Engineer: The target is an Ig-like domain-containing protein from Cucujiformia: MEESYFDIIDIQAQAEIQGAPELYIRAGSLLRLVCTLKHSTEPPAFVFWFHEQRMINYDQGISVVESRSSSILHLQDADKSHNGNYTCSPSNAVPASINVHVLNATADLKSISS

The starting antibody Fv, numbered sequentially along each chain (H: heavy, L: light, target unprefixed), is: VH: QVQLQESGAEVMKPGASVKISCKATGYDILLYHTEWMKQRPGGGLEYIGEIDPYDGDTYYNEKFKGKATFTADTSSNTAYMQLSSLTSEDSAVYYCARFDVKGSYWGQGTTLTVSS VL: DIELTQSPATLSVTPGDSVSLSCRASQSVYIKLHWYQQKSHEPPRLLIKYISQLASGIPSRFSGSGSGTDFTLSINSVETEDFGMYFCGQMYRSPYTFGGGTKLEIK

Analyst: All structures and binding effects here are computed predictions, not measurements.

Engineer: What happens with Y to L at position H:32, Y to R at H:54 and D to N at H:57?

Analyst: H:Y32 rests on the target's S63, H:Y54 lies against L30 and R32, and H:D57 forms a salt bridge with R68. By the model, this mutant is far less likely to bind, and it has no reliable pose. An arginine facing R32 may be repelled, but the three effects cannot be separated.

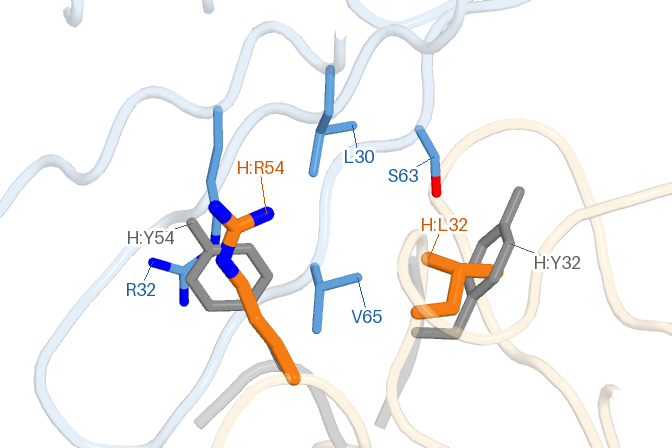
Y to L at H:32 and Y to R at H:54 near L30, R32 and S63, with old side chains gray, new ones orange and target residues blue. Throughout, dashed lines are the polar contacts of just the one model drawn; the discussion ignores those that don't recur across predictions.

Engineer: And L to E at position H:31 with D to N at H:52?

Analyst: H:L31 touches L30, H74 and Q76 while its backbone hydrogen-bonds to S63 and H74. H:D52 pairs with R32. Binding becomes much less likely in the model, which cannot place the antibody with confidence. Burying a charge, losing a salt bridge, or both could be responsible.

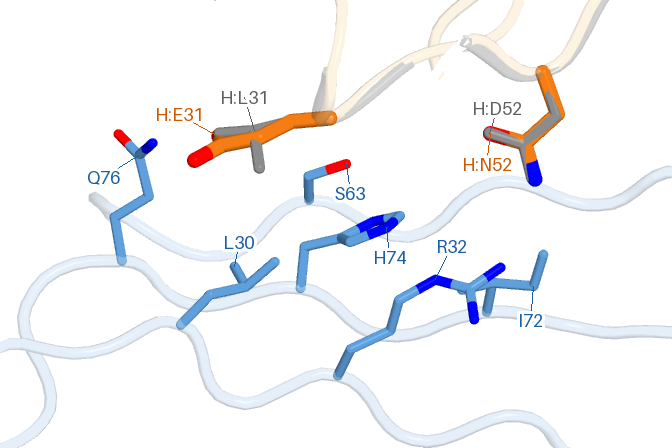
L to E at H:31 and D to N at H:52, with L30, R32, H74 and Q76.

Engineer: What about I to V at position L:31?

Analyst: L:I31 sits against F46. The predicted chance of binding is about the same, so isoleucine stays. Valine only grazes A45, suggesting that this particular contact with F46 is dispensable.

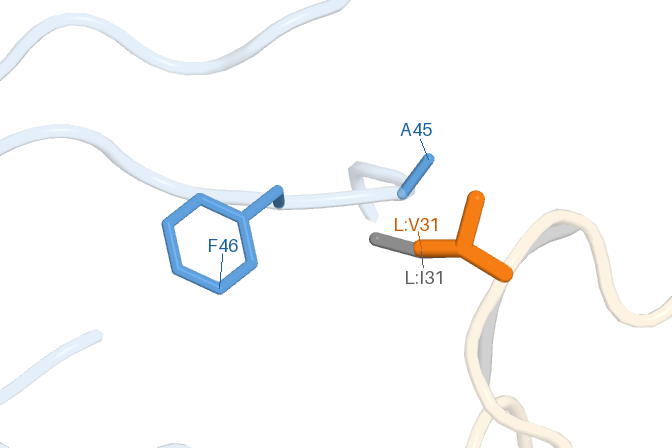
I to V at L:31 beside A45 and F46.

Engineer: How about L to I at position H:30 with K to R at L:32?

Analyst: H:L30 brushes the target's L30 and H74, and L:K32 makes a salt bridge with E66. This mutant is more likely to bind, by the model, and becomes the parent sequence. H:I30 only skims H74 and Q76. L:R32 keeps the bridge, packs against A45 and E66, and hydrogen-bonds to the A45 backbone. Arginine's broad guanidinium group can serve several partners at once, which may explain the gain, though neither substitution is tested alone.

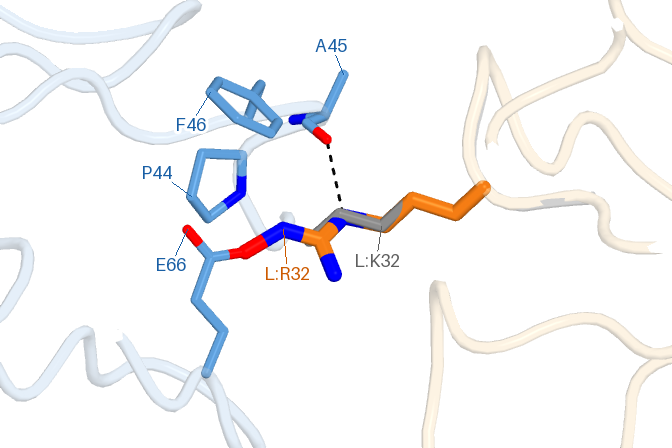
K to R at L:32, with P44, A45, F46 and E66.

Engineer: What do Y to Q at position H:59 and K to Q at H:102 do?

Analyst: H:Y59 leans on R68, while H:K102 lies along Y58 and hydrogen-bonds to the backbone of D59 and I62. The model finds binding less likely. H:Q59 still contacts R68 and adds a hydrogen bond, but H:Q102 has no lasting contact, and H:V101 and L:Y50 both lose F46. The shorter, neutral glutamine probably cannot anchor this heavy-chain loop as lysine does.

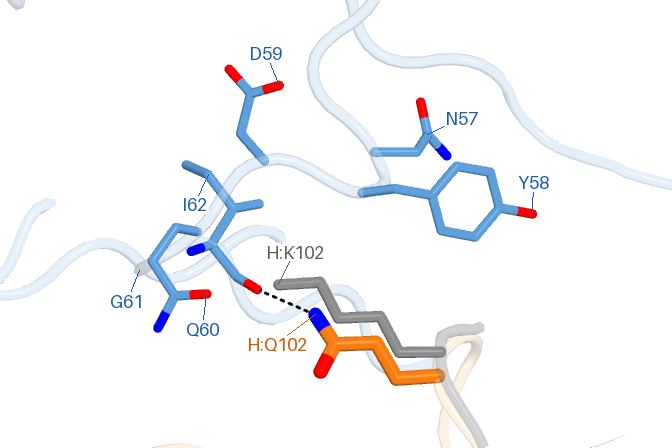
K to Q at H:102 near Y58, D59 and I62.

Engineer: And Y to E at position H:54 by itself?

Analyst: The tyrosine covers L30 and R32. With glutamate, the antibody is far less likely to bind, by the model, and no dependable pose emerges. An acid might seem a natural partner for R32, but this patch apparently favors a broad ring over the leucine and the arginine's flat face.

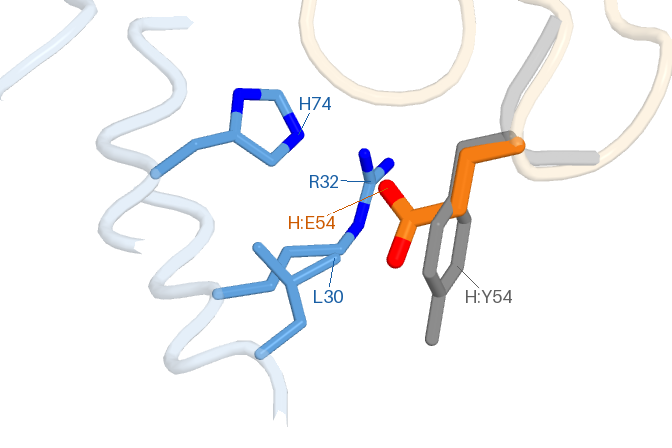
Y to E at H:54, with L30, R32 and H74.

Engineer: What about I to D at position H:30, H to F at H:33 and K to E at H:102?

Analyst: H:I30 lightly touches H74 and Q76, H:H33 sits on V65, and H:K102 holds Y58 and the backbone of D59 and I62. Predicted binding is much less likely, with no trustworthy structure. The charge reversal is one suspect, since glutamate cannot donate hydrogen bonds to backbone carbonyls, but the other substitutions may contribute.

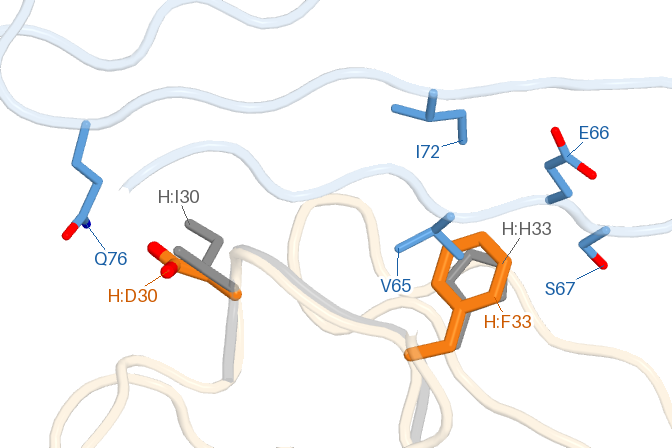
H to F at H:33 and I to D at H:30 near V65, S67 and Q76.

Engineer: How does Q to E at position L:53 fare?

Analyst: L:Q53 has no persistent contact with the target. The model rates the mutant about as likely to bind, and the parent sequence stands. Glutamate finds no partner either, which probably explains the tolerance, although H:V101 loses its contact with F46.

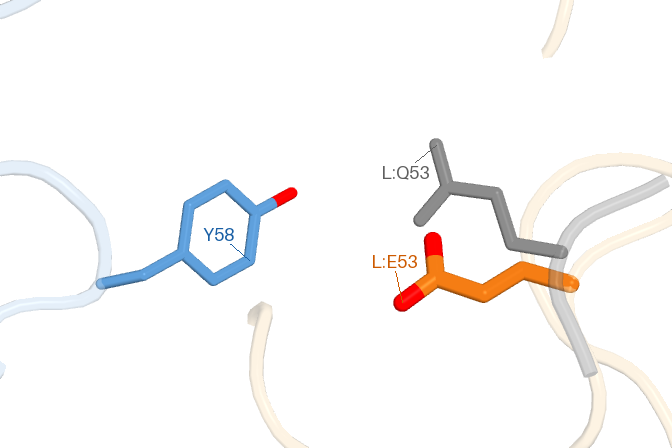
Q to E at L:53, shown with Y58.

Engineer: And I to D at position H:30, Y to K at H:32 and H to Y at H:33?

Analyst: H:I30 skims H74 and Q76, H:Y32 meets S63, and H:H33 meets V65. This combination is far less likely to bind, by the model, and its placement is uncertain. Two new charges and a larger ring may disturb how this loop fits the target's strands. Both mutants with H:D30 also enlarge H:33, so those effects remain entangled.

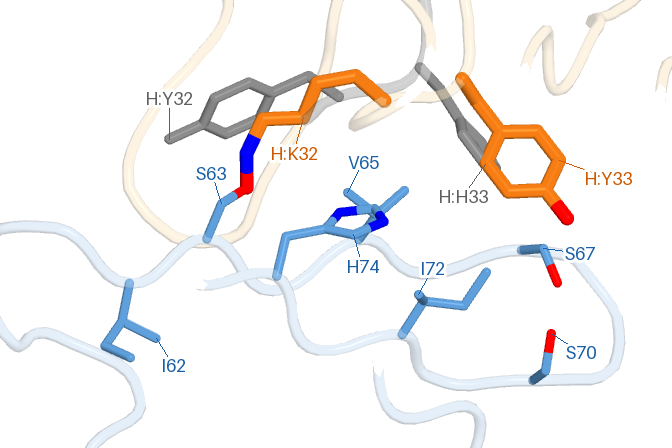
H to Y at H:33 and Y to K at H:32, with S63, V65 and S67.

Engineer: What comes of L to V at position H:31, Y to V at H:54 and Y to K at L:92?

Analyst: H:L31 contacts H74 and Q76, with backbone bonds to S63 and H74, and H:Y54 covers L30 and R32. L:Y92 rests on P43 and hydrogen-bonds to its backbone and to E42. The modelled likelihood of binding falls sharply, leaving no credible pose. Removing two interface rings is a plausible cause.

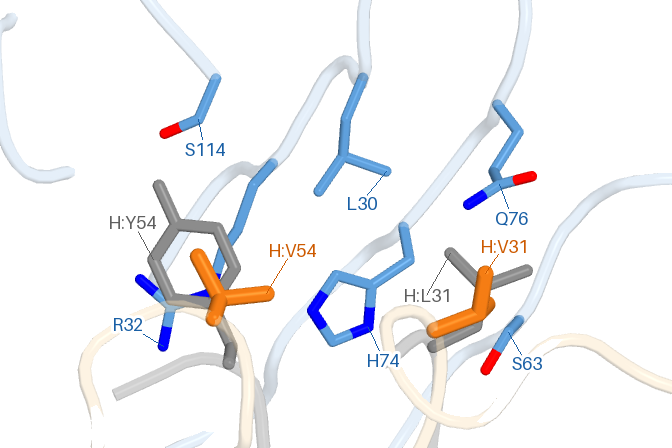
L to V at H:31 and Y to V at H:54 near L30, R32, H74 and Q76.

Engineer: And L to V at position H:31 alone?

Analyst: The leucine has those same contacts with S63, H74 and Q76. Valine makes binding more likely, by the model, and joins the parent sequence. It keeps both backbone bonds and the packing on H74 and Q76, and now also fits against S63. Its compact, branched shape may suit these strands. The previous mutant's loss therefore points toward H:54, L:92 or the combination.

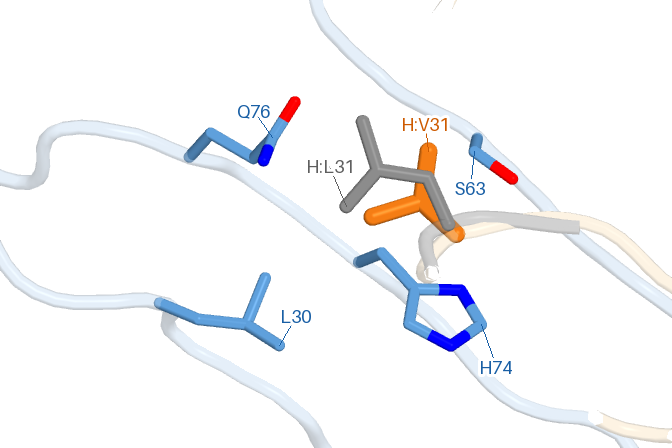
L to V at H:31, with L30, S63, H74 and Q76.

Engineer: What about D to N at position H:55?

Analyst: H:D55 only just reaches R32. The prediction is essentially unchanged, so aspartate stays. Asparagine touches R32 just as lightly, and elsewhere L:Y96 gains a hydrogen bond to the E66 backbone. The charge seems to matter little in this parent sequence.

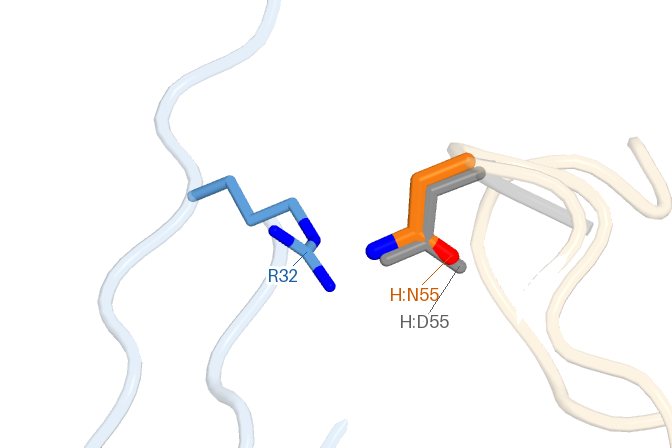
D to N at H:55 beside R32.

Engineer: How about E to D at position H:50, D to T at H:52 and S to D at L:94?

Analyst: H:E50 hydrogen-bonds to S67 and pairs with R68, H:D52 pairs with R32, and L:S94 grazes R68. The model makes this mutant much less likely to bind and gives no firm pose. Shortening one acid and removing another may break both salt bridges, and the added acid apparently does not compensate.

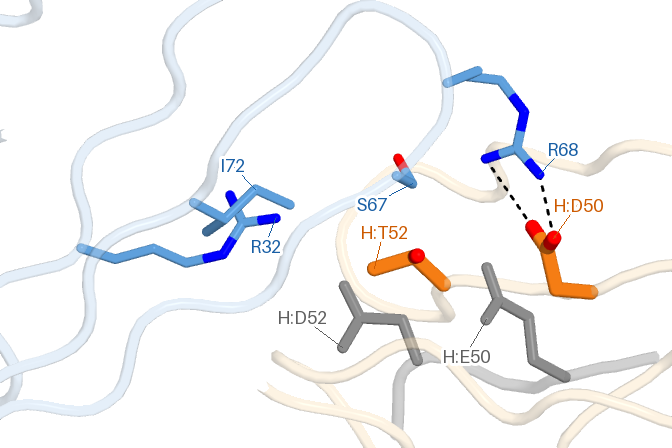
E to D at H:50 and D to T at H:52 near R32, S67 and R68.

Engineer: And S to A at position H:104 with R to L at L:93?

Analyst: H:S104 has no stable target contact, and L:R93 lies against P43. Binding is about equally likely by the model, so neither is carried forward. H:A104 remains unengaged, and leucine still meets P43, suggesting that a nonpolar surface suffices there. Extra packing appears between H:V31 and L30, H:V101 and V64, and L:R32 and E66, without a predicted benefit.

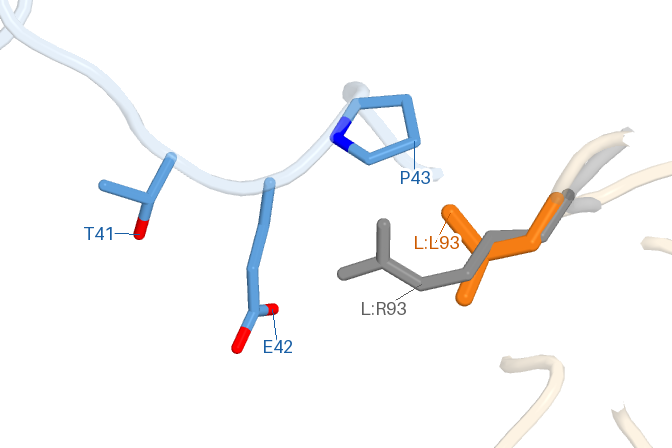
R to L at L:93, with T41, E42 and P43.

Engineer: What happens with Y to A at position H:32, D to W at H:57 and Y to K at L:30?

Analyst: H:Y32 touches S63, H:D57 bridges to R68, and L:Y30 hydrogen-bonds to E42 while resting on A45. By the model, the mutant is more likely to bind, and all three enter the parent sequence. L:K30 forms a salt bridge with E42 and keeps A45, while H:A32 merely brushes V65. H:W57 lies against R68, which loses H:Y59 but gains packing from H:H33 and salt bridges with H:D52 and H:D55. The gain could come from enclosing R68, from the new charge pair at E42, or from both, as no substitution is isolated.

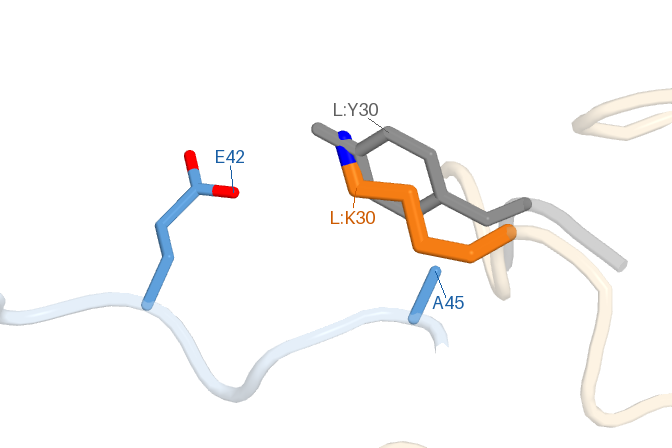
Y to K at L:30 beside E42 and A45.

Engineer: What about K to Y at position L:30, R to N at L:32 and Q to F at L:53?

Analyst: L:K30 engages E42 and A45, L:R32 pairs with E66 and bonds to the backbone of P44 and A45, and L:Q53 skims Y58. Binding is less likely in the model. Tyrosine keeps only A45, asparagine hardly reaches A45, and phenylalanine has no steady partner. L:Y50 also loses F46. Although L:R93 picks up a salt bridge with E42, that probably cannot replace the network around L:R32.

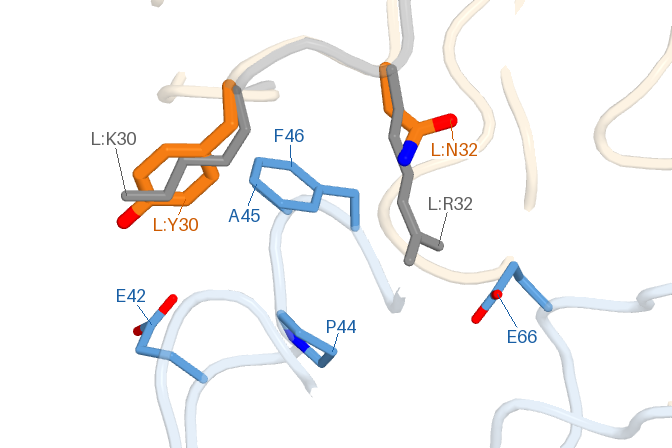
R to N at L:32 and K to Y at L:30, with E42, P44, A45 and E66.

Engineer: And V to D at position H:31, Y to F at H:54 and I to V at L:31?

Analyst: H:V31 fits against S63, H74 and Q76, H:Y54 against L30 and R32, and L:I31 against A45 and F46. The mutant is far less likely to bind, by the model, with no pose sure enough to interpret. The light-chain substitution is neutral in an earlier background and phenylalanine keeps a ring, so the acid at H:31 is the main suspect. The lost tyrosine hydroxyl could also matter.

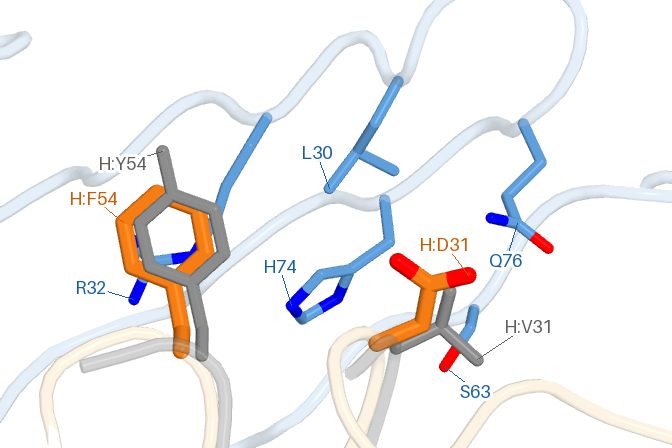
V to D at H:31 and Y to F at H:54 near L30, R32, S63 and H74.

Engineer: How do D to S at position H:52, R to E at H:98 and K to R at L:30 fare?

Analyst: H:D52 bridges R32 and R68, H:R98 hydrogen-bonds to S63, and L:K30 pairs with E42 and touches A45. The model judges binding much less likely and settles on no convincing arrangement. Since L:30 keeps its charge, the heavy-chain substitutions seem the likelier causes.

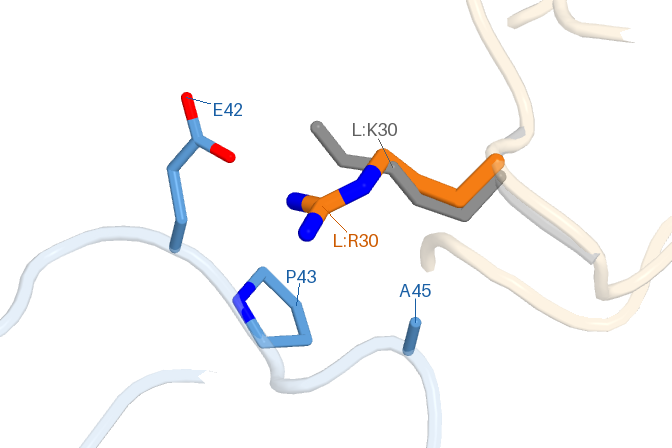
K to R at L:30, with E42, P43 and A45.

Engineer: Which design is best overall?

Analyst: It carries H:I30, H:V31, H:A32, H:W57, L:K30 and L:R32, and by the model it is far more likely to bind than the start, with a confidently predicted interface: VH: QVQLQESGAEVMKPGASVKISCKATGYDIIVAHTEWMKQRPGGGLEYIGEIDPYDGWTYYNEKFKGKATFTADTSSNTAYMQLSSLTSEDSAVYYCARFDVKGSYWGQGTTLTVSS VL: DIELTQSPATLSVTPGDSVSLSCRASQSVKIRLHWYQQKSHEPPRLLIKYISQLASGIPSRFSGSGSGTDFTLSINSVETEDFGMYFCGQMYRSPYTFGGGTKLEIK

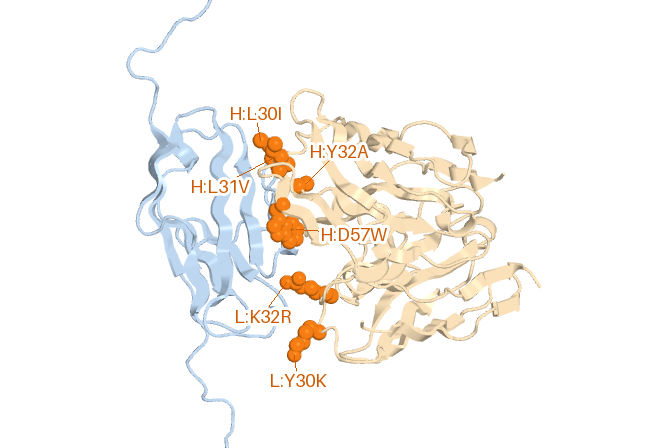
The whole final complex, with the target pale blue, the binder pale orange and side chains that differ from the start as orange spheres.

Engineer: What does this target want from a binder?

Analyst: The predictions favor a compact nonpolar residue at H:31, against S63, H74 and Q76, and tyrosine at H:54 over L30 and R32. Around R32, S67 and R68, they favor acids at H:50 and H:52, with tryptophan at H:57 and histidine at H:33 flanking R68. Long positive side chains suit the target's acids and exposed backbone: arginine at L:32 for E66, P44 and A45, lysine at L:30 for E42, and lysine at H:102 for D59 and I62. Tyrosine at L:92 holds E42 and P43, while L:53, L:93 and H:104 appear more permissive.

The predictions argue against acids at H:31, replacing H:Y54, neutralizing H:D52, or giving up the positive charge at H:102 or L:32. The preferences for valine over leucine at H:31 and tyrosine over glutamate at H:54 rest on single substitutions, while the other favored residues are inferred from combined mutants and modelled contacts.